# Shaping a nanobody interface against an NlpC/P60 protein

The starting design is a 116-residue nanobody modelled against an NlpC/P60 domain-containing protein from Aminobacterium sp.

Target sequence: MKIPKPNREEIVQRALSLVGAPSSFPRSEKSRDCMDLALFAYDYQMKRPDNNENPFLARSSMVKEFLRESRWKLVEAPLPGDALFFLVSTGWHFGIYVGNDRFVHAGNGAFTTSLLSRWRRYLRGCYSWR

Starting nanobody: QVQLQESGGGLVQAGGSLRLSCVASGRSLSNSPMVWFRQAPGKERKFVAAINRGVPNYAESVKGRFTISRDNAKNTVHLQMNSLKPEDTAVYYCHSYDFEITEGYWGKGTQVTVSS

Co-folded model of the target and the binder:
Amino acid sequence: MKIPKPNREEIVQRALSLVGAPSSFPRSEKSRDCMDLALFAYDYQMKRPDNNENPFLARSSMVKEFLRESRWKLVEAPLPGDALFFLVSTGWHFGIYVGNDRFVHAGNGAFTTSLLSRWRRYLRGCYSWR
Amino acid sequence: QVQLQESGGGLVQAGGSLRLSCVASGRSLSNSPMVWFRQAPGKERKFVAAINRGVPNYAESVKGRFTISRDNAKNTVHLQMNSLKPEDTAVYYCHSYDFEITEGYWGKGTQVTVSS
């Protein structure tokens, strides 16, 4: 089978399949972080950095590599499957828009859905995977 | 490396049932989501169902007819397909994602053919 990139419906369903699972930072085998959500939802392959003494640097390196992909296109309003980037008091925050004003993200201890309308003031960008 | 092997496909009349199995060998995938996709010839691959930590998710087209389940002791996922329709005809693929090495795994697929 040829393994094409996920379409929008697939990205949404992959993201939703993680809702309720434990989330944390730093990540662990039993508790995933926002990059795990992104990598799974987009079926993206990358190599984790070898240095795990500083989990913030490891995640930052993975985020930079992921966003360097030329396939991302900045859009004004999200469609289901689009990536959402927020700026909150503790830094950047990532989610995947799943339609009907909802997005999946790493919440307090678990992946969850939240309403984009309630998070709009934090929203800094929407990106489509073309 | 992980290998995924599907089984249980075949030819069935509309309204019938089939039970698919996917066995993972190599590393345990108990902490990873297990996903079924299907692909008809010349069509895009479509999501069917996923199970993650005991919680299932289904494509709208299969809700109420298909049930996904998982046996972690046997490293196996099942897809019980009831009330089959001709539009369910496809090759069904098992998929999982290993978060530690950041790599997806796909089985070779099993053919399901539903005659009218």

Residues are numbered sequentially along each chain, without an antibody numbering scheme. The nanobody's CDR3 lies across the target's Asp36–Phe40 helical segment and neighbouring loops, CDR2 meets Ser17, Ala21 and Pro22, and the framework covers the N-terminal region. All structures and binding outcomes here are computed, and none has been tested experimentally.

Mutations always refer to the nanobody. Each variant is compared with the template, the best design up to that point.

## 1. V35S

Val35, in CDR1, grazes the target's Phe40. Serine here scores far below the template, and the complex cannot be modelled reliably. So light a contact hardly explains this; valine may also support the nanobody's own hydrophobic packing.

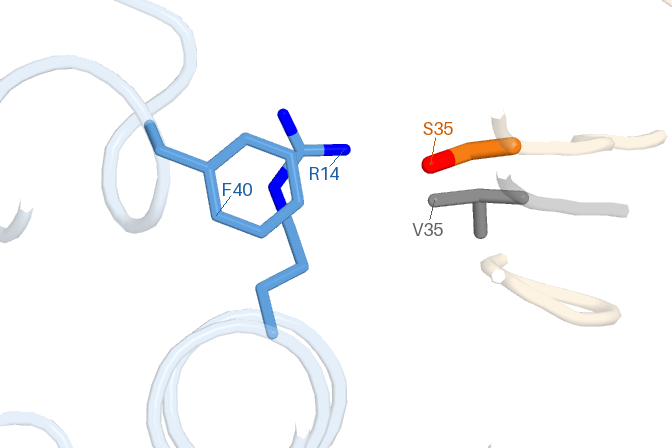
V35S near the target's Arg14 and Phe40, with the old side chain gray, the new one orange and target residues blue. Each close-up shows one of several predicted models, with close polar atoms joined by dashes; a bond that most other predictions lack is treated as absent in the text.

## 2. F99W

Phe99, in CDR3, rests against the target's Arg32, Asp36 and Phe40, and its backbone hydrogen-bonds to Arg48. The tryptophan variant scores far below the template. The larger ring also reaches Leu18, but the backbone bond moves to Arg32, and the nanobody's Glu100 loses its salt bridge to Arg27. The extra bulk probably displaces the loop.

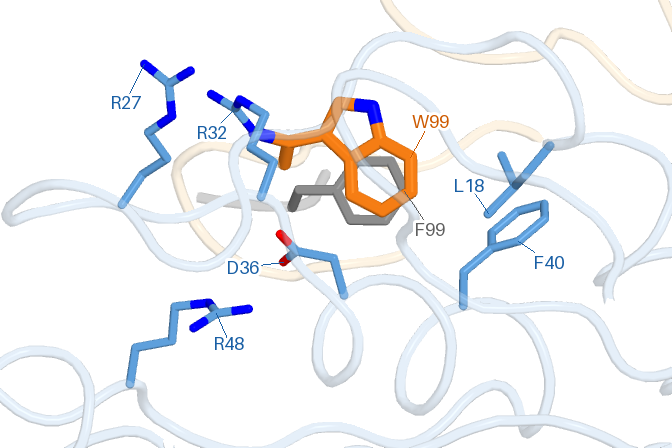
F99W with the target's Leu18, Arg27, Arg32, Asp36, Phe40 and Arg48.

## 3. R53L

Arg53, in CDR2, contacts the target's Ala21 and Pro22 and hydrogen-bonds to the Lys30 backbone. With leucine, the design scores above the template and replaces it. Leu53 gives up that bond and lies against Pro22 and Lys30, while the nanobody's Asn57 takes over from Asn52 in bonding to the target's Ser17 backbone. A nonpolar side chain plausibly suits the proline ring and avoids positive charge beside a lysine.

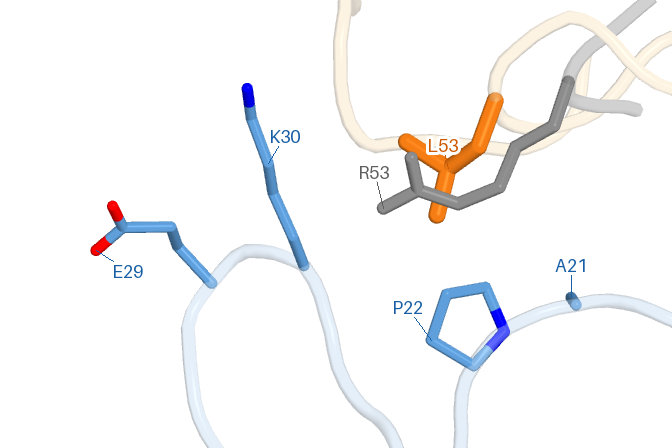
R53L with the target's Ala21, Pro22, Glu29 and Lys30.

## 4. F99G

Glycine removes the Phe99 ring from its site among the target's Arg32, Asp36 and Phe40. The variant scores far below the template and has no dependable binding geometry. Lost packing and a more flexible loop are likely causes. Since tryptophan also fares badly, the site seems sensitive to size in both directions.

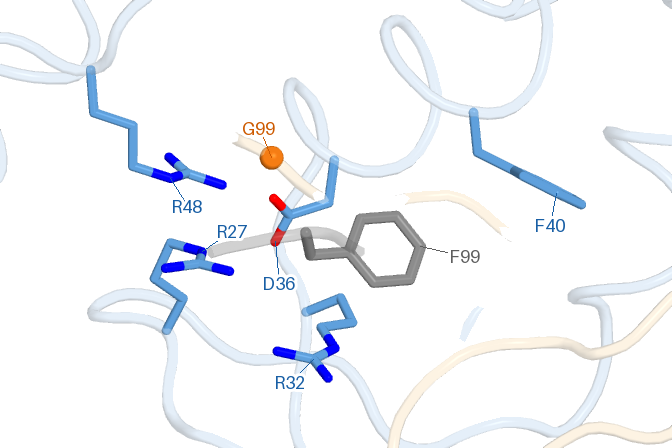
F99G laid onto the earlier design's pose, with the target's Arg32, Asp36 and Phe40.

## 5. A50Y/N57T/I101T/G104K

In CDR2, Ala50 brushes the target's Ser17, while Asn57 leans on it and bonds to its backbone. In CDR3, Ile101 and Gly104 lightly touch the target's Met46 and Asp43, respectively. Together the mutations score far below the template, leaving the nanobody's placement uncertain. Crowding at the two small residues is plausible, but no single mutation can be blamed.

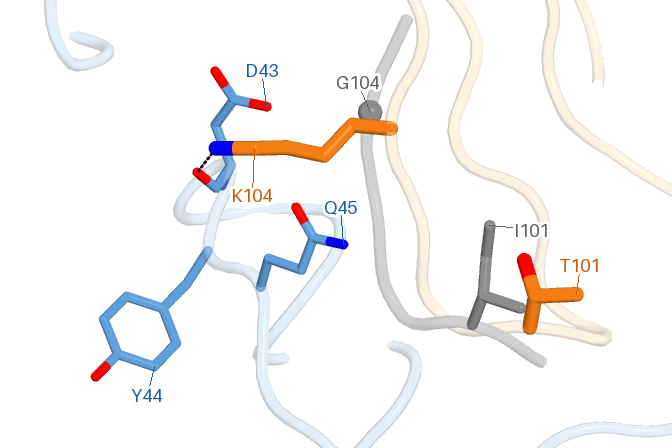
G104K and I101T near the target's Asp43, Tyr44 and Gln45.

## 6. P33R/V55N/F99L/E100L

Pro33, in CDR1, sits on the target's Phe40, and Val55, in CDR2, skims Val19. Phe99 occupies the Arg32/Asp36/Phe40 site, and Glu100 forms salt bridges with the target's Arg27 and Arg32. This combination scores far below the template. No reliable complex emerges, perhaps because an aromatic ring and an acid disappear together from an arginine-rich surface, although the individual effects are unresolved.

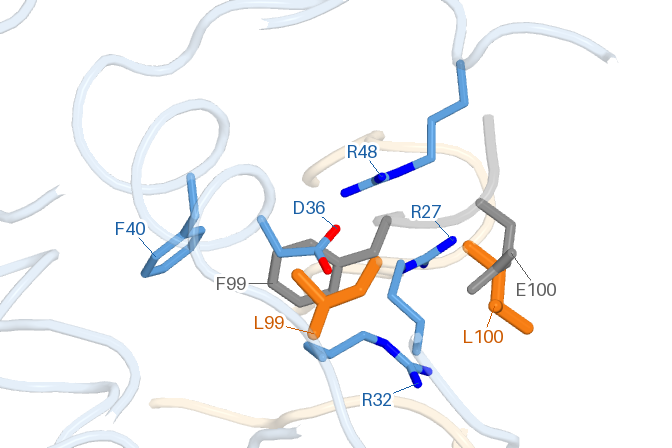
F99L and E100L with the target's Arg27, Arg32, Asp36, Phe40 and Arg48.

## 7. T102V

Thr102, in CDR3, touches the target's Leu39 and Arg48 and hydrogen-bonds to the Met46 backbone. Valine scores about level with the template, which is retained. Val102 lacks the bond but adds packing against Gln45 and Met46, which may compensate for the missing hydroxyl.

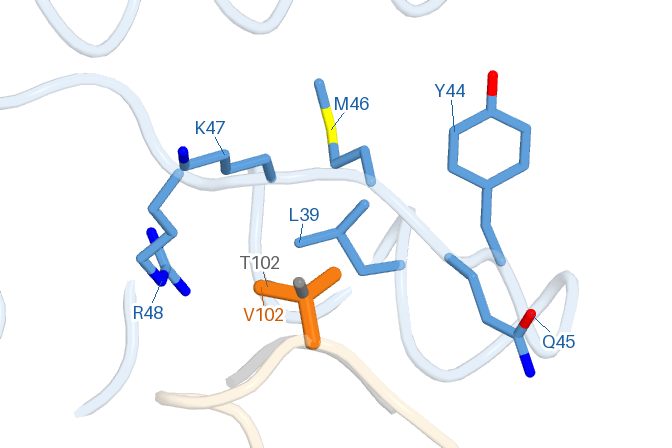
T102V with the target's Leu39, Gln45, Met46 and Arg48.

## 8. Y97M

Tyr97, in CDR3, lies against the target's Leu39, Phe40, Asp43 and Tyr44 and bonds to the Tyr44 backbone. Methionine takes the design far below the template in score, with no trustworthy docking arrangement. A flexible chain probably cannot replace the broad ring and its hydroxyl.

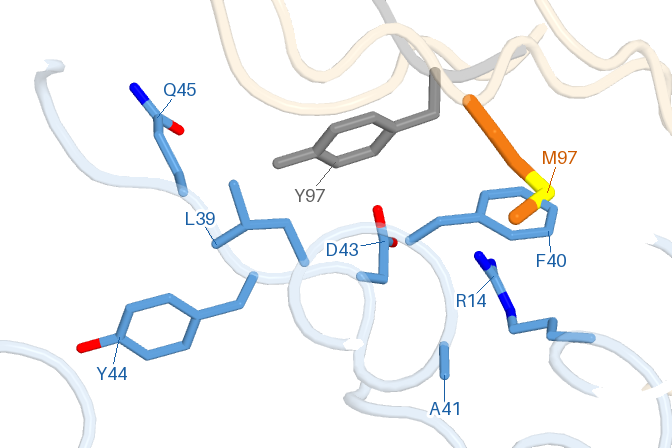
Y97M laid onto the earlier design's pose, with the target's Leu39, Phe40, Asp43 and Tyr44.

## 9. E103D

Glu103, in CDR3, rests on the target's Gln45. Aspartate, with the same charge and one methylene fewer, scores far below the template, and the binding mode becomes uncertain. That single contact does not account for so large an effect; a change in loop shape is one possibility.

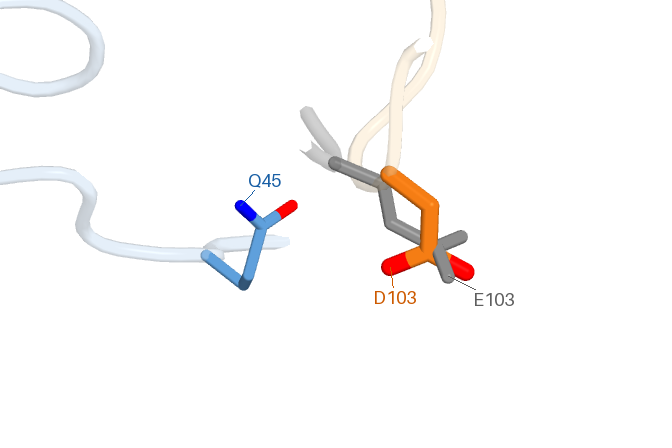
E103D beside the target's Gln45.

## 10. G104Q

Gly104, in CDR3, only just reaches the target's Asp43. The glutamine variant scores far below the template. Gln104 does contact Asp43, but the nanobody's Trp106 loses its hydrogen bond to that residue, and Thr102 leaves the target's Leu39. The loop may need the compactness or backbone freedom of glycine.

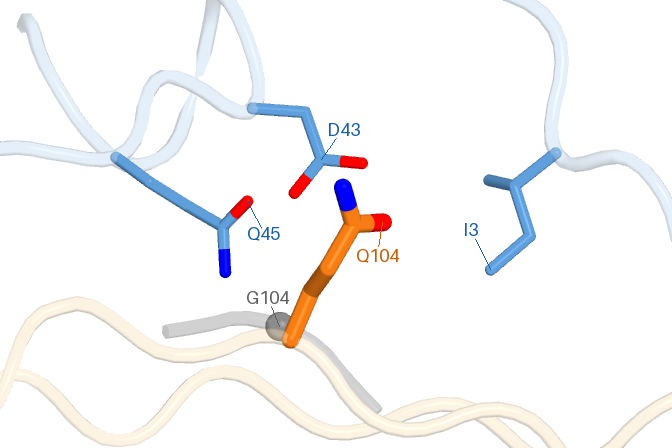
G104Q with the target's Ile3, Asp43 and Gln45.

## 11. N52Y

Asn52, in CDR2, now makes only glancing contact with the target's Leu18 and Ala21. Tyrosine scores above the template and is carried forward alongside Leu53. Its ring settles against both residues, and the nanobody's Pro33 also gains contact with Leu18. Better coverage of this nonpolar patch seems to outweigh the hydrogen bonds lost at the nanobody's Asn31 and Trp106.

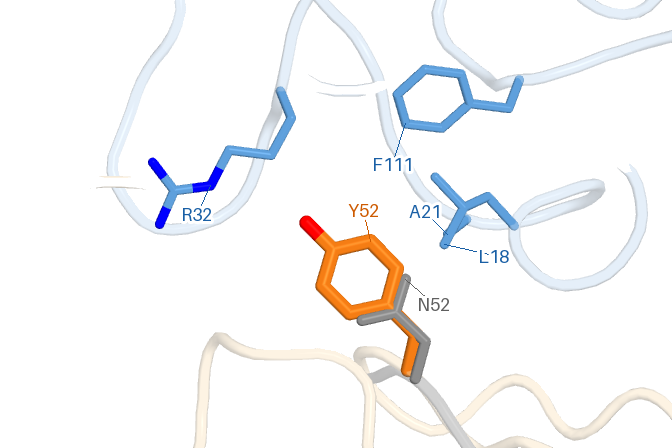
N52Y with the target's Leu18, Ala21, Arg32 and Phe111.

## 12. Y52M/N57R/H95K/F99T

Tyr52 covers the target's Leu18 and Ala21, Asn57 bonds to the Ser17 backbone, His95 in CDR3 bonds to Arg14, and Phe99 fills the site beside Phe40. Changing all four yields a design that scores far below the template and cannot be placed with confidence. Losing two aromatic rings and putting lysine near the target's Arg14 could each contribute.

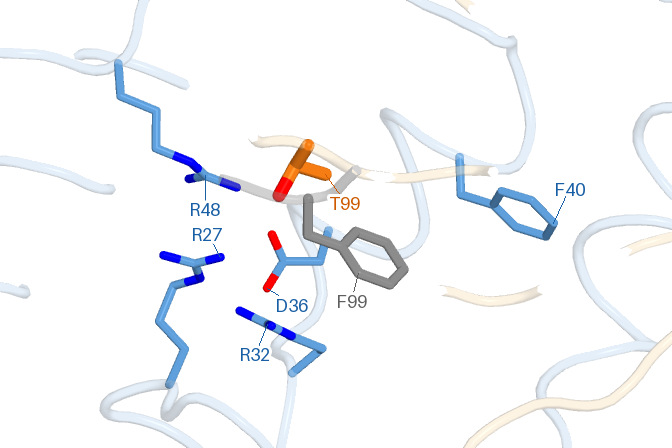
F99T laid onto the earlier design's pose, with the target's Arg32, Asp36 and Phe40.

## 13. T102S

Serine keeps the hydroxyl but drops the methyl of Thr102, which contacts the target's Leu39, Met46 and Arg48. The variant scores on a par with the template and is not adopted. Ser102 hydrogen-bonds to Arg48 and, backbone to backbone, to Met46, while the nanobody's Glu100 loses its salt bridge to Arg27. As with valine, gains and losses appear to balance.

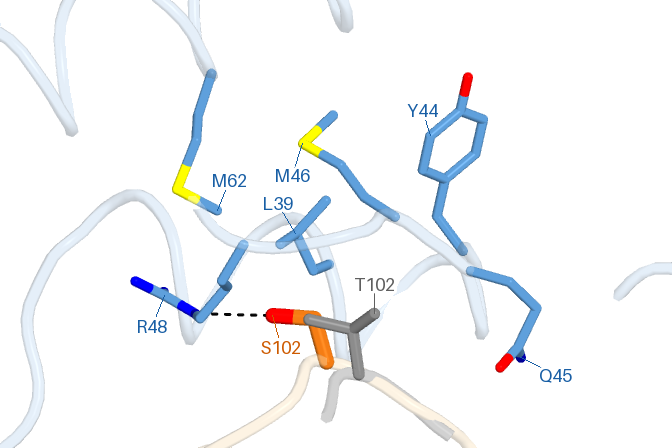
T102S with the target's Leu39, Met46 and Arg48.

## 14. P33A

Pro33 now touches both Leu18 and Phe40 of the target. Alanine scores below the template. It keeps only the Phe40 contact, and the nanobody's Phe37 and His95 lose packing against the target's Arg14. Alanine may supply too little nonpolar bulk here.

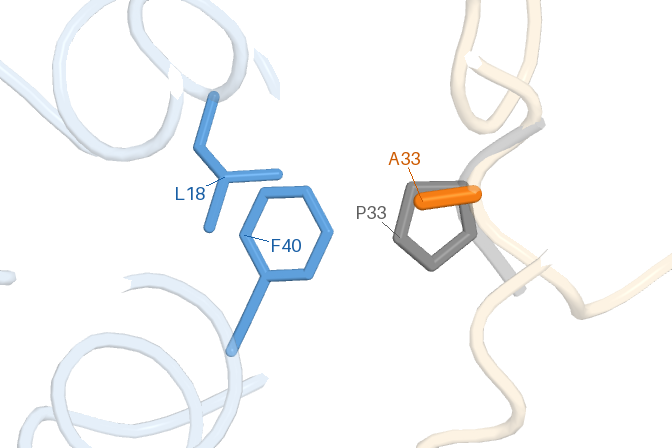
P33A with the target's Leu18 and Phe40.

## 15. P33L

Leucine replaces the same proline beside the target's Leu18 and Phe40. It scores about the same as the template, which keeps Pro33. Like alanine, Leu33 contacts only Phe40, and the nanobody's Tyr52 gains a bond to Arg32. Its own contacts therefore do not explain the difference, though greater bulk may help.

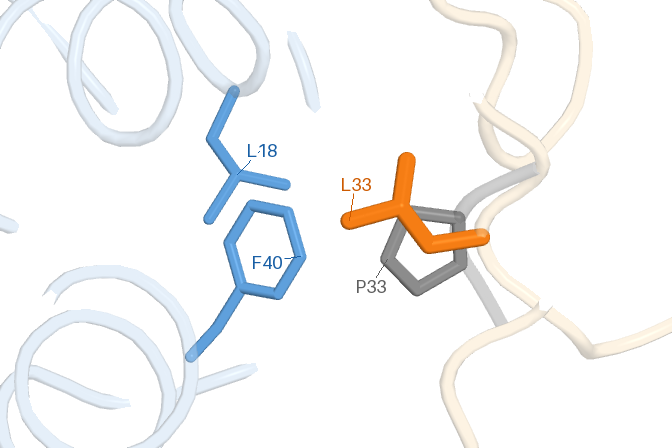
P33L alone, with the target's Leu18 and Phe40.

## 16. P33L/G54A/I101L/E103T

Pro33 touches the target's Leu18 and Phe40, Gly54 in CDR2 and Ile101 have no lasting target contact, and Glu103 now merely brushes Gln45. The combined variant scores above the template, and all four mutations are kept. Leu33 reaches both Leu18 and Phe40, Ala54 has no steady partner, and Leu101 and Thr103 graze Gln45. The nanobody's Tyr52 shifts from Leu18 toward Pro22 and Lys30, bonding to the latter's backbone. Because P33L alone is neutral, the gain presumably involves the other mutations, perhaps through loop positioning.

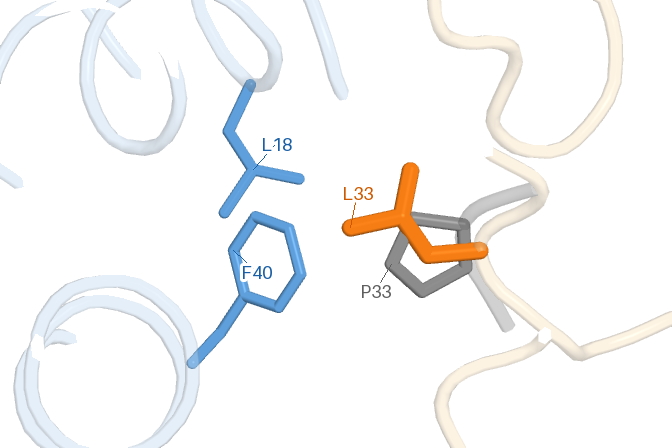
P33L in the combined variant, with the target's Leu18 and Phe40.

## The resulting design and what the target favors

The best design overall carries P33L/N52Y/R53L/G54A/I101L/E103T. It scores far above the starting nanobody, and its interface is predicted with confidence.

Final nanobody: QVQLQESGGGLVQAGGSLRLSCVASGRSLSNSLMVWFRQAPGKERKFVAAIYLAVPNYAESVKGRFTISRDNAKNTVHLQMNSLKPEDTAVYYCHSYDFELTTGYWGKGTQVTVSS

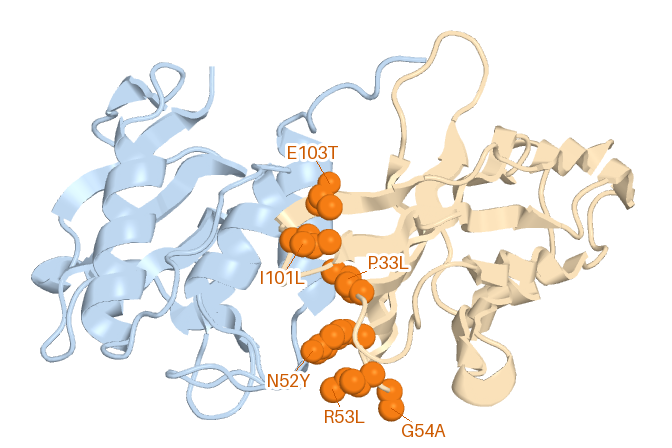
The whole final complex, with the target pale blue, the nanobody pale orange and side chains that differ from the start as orange spheres.

The predictions favor an aromatic core in CDR3: Tyr97 against the target's Phe40, and Phe99 against Arg32 and Asp36. Nonpolar residues flank it, with Val35 and proline or leucine at position 33. In CDR2, they favor Tyr52 and Leu53 over the target's Pro22 and Lys30.

The modelled interface also retains Glu100 against the target's Arg27 and Arg32, Asn57 against the Ser17 backbone, and framework Arg45 against Glu10, though none is tested by a single mutation. Position 102 accepts threonine, valine or serine, and position 103 accommodates threonine in combination.

The predictions argue against enlarging or removing the ring at nanobody position 99, giving Gly104 a long side chain, and introducing Ala33, Ser35, Met97 or Asp103. An added contact appears worthwhile only when the surrounding interface stays largely in place.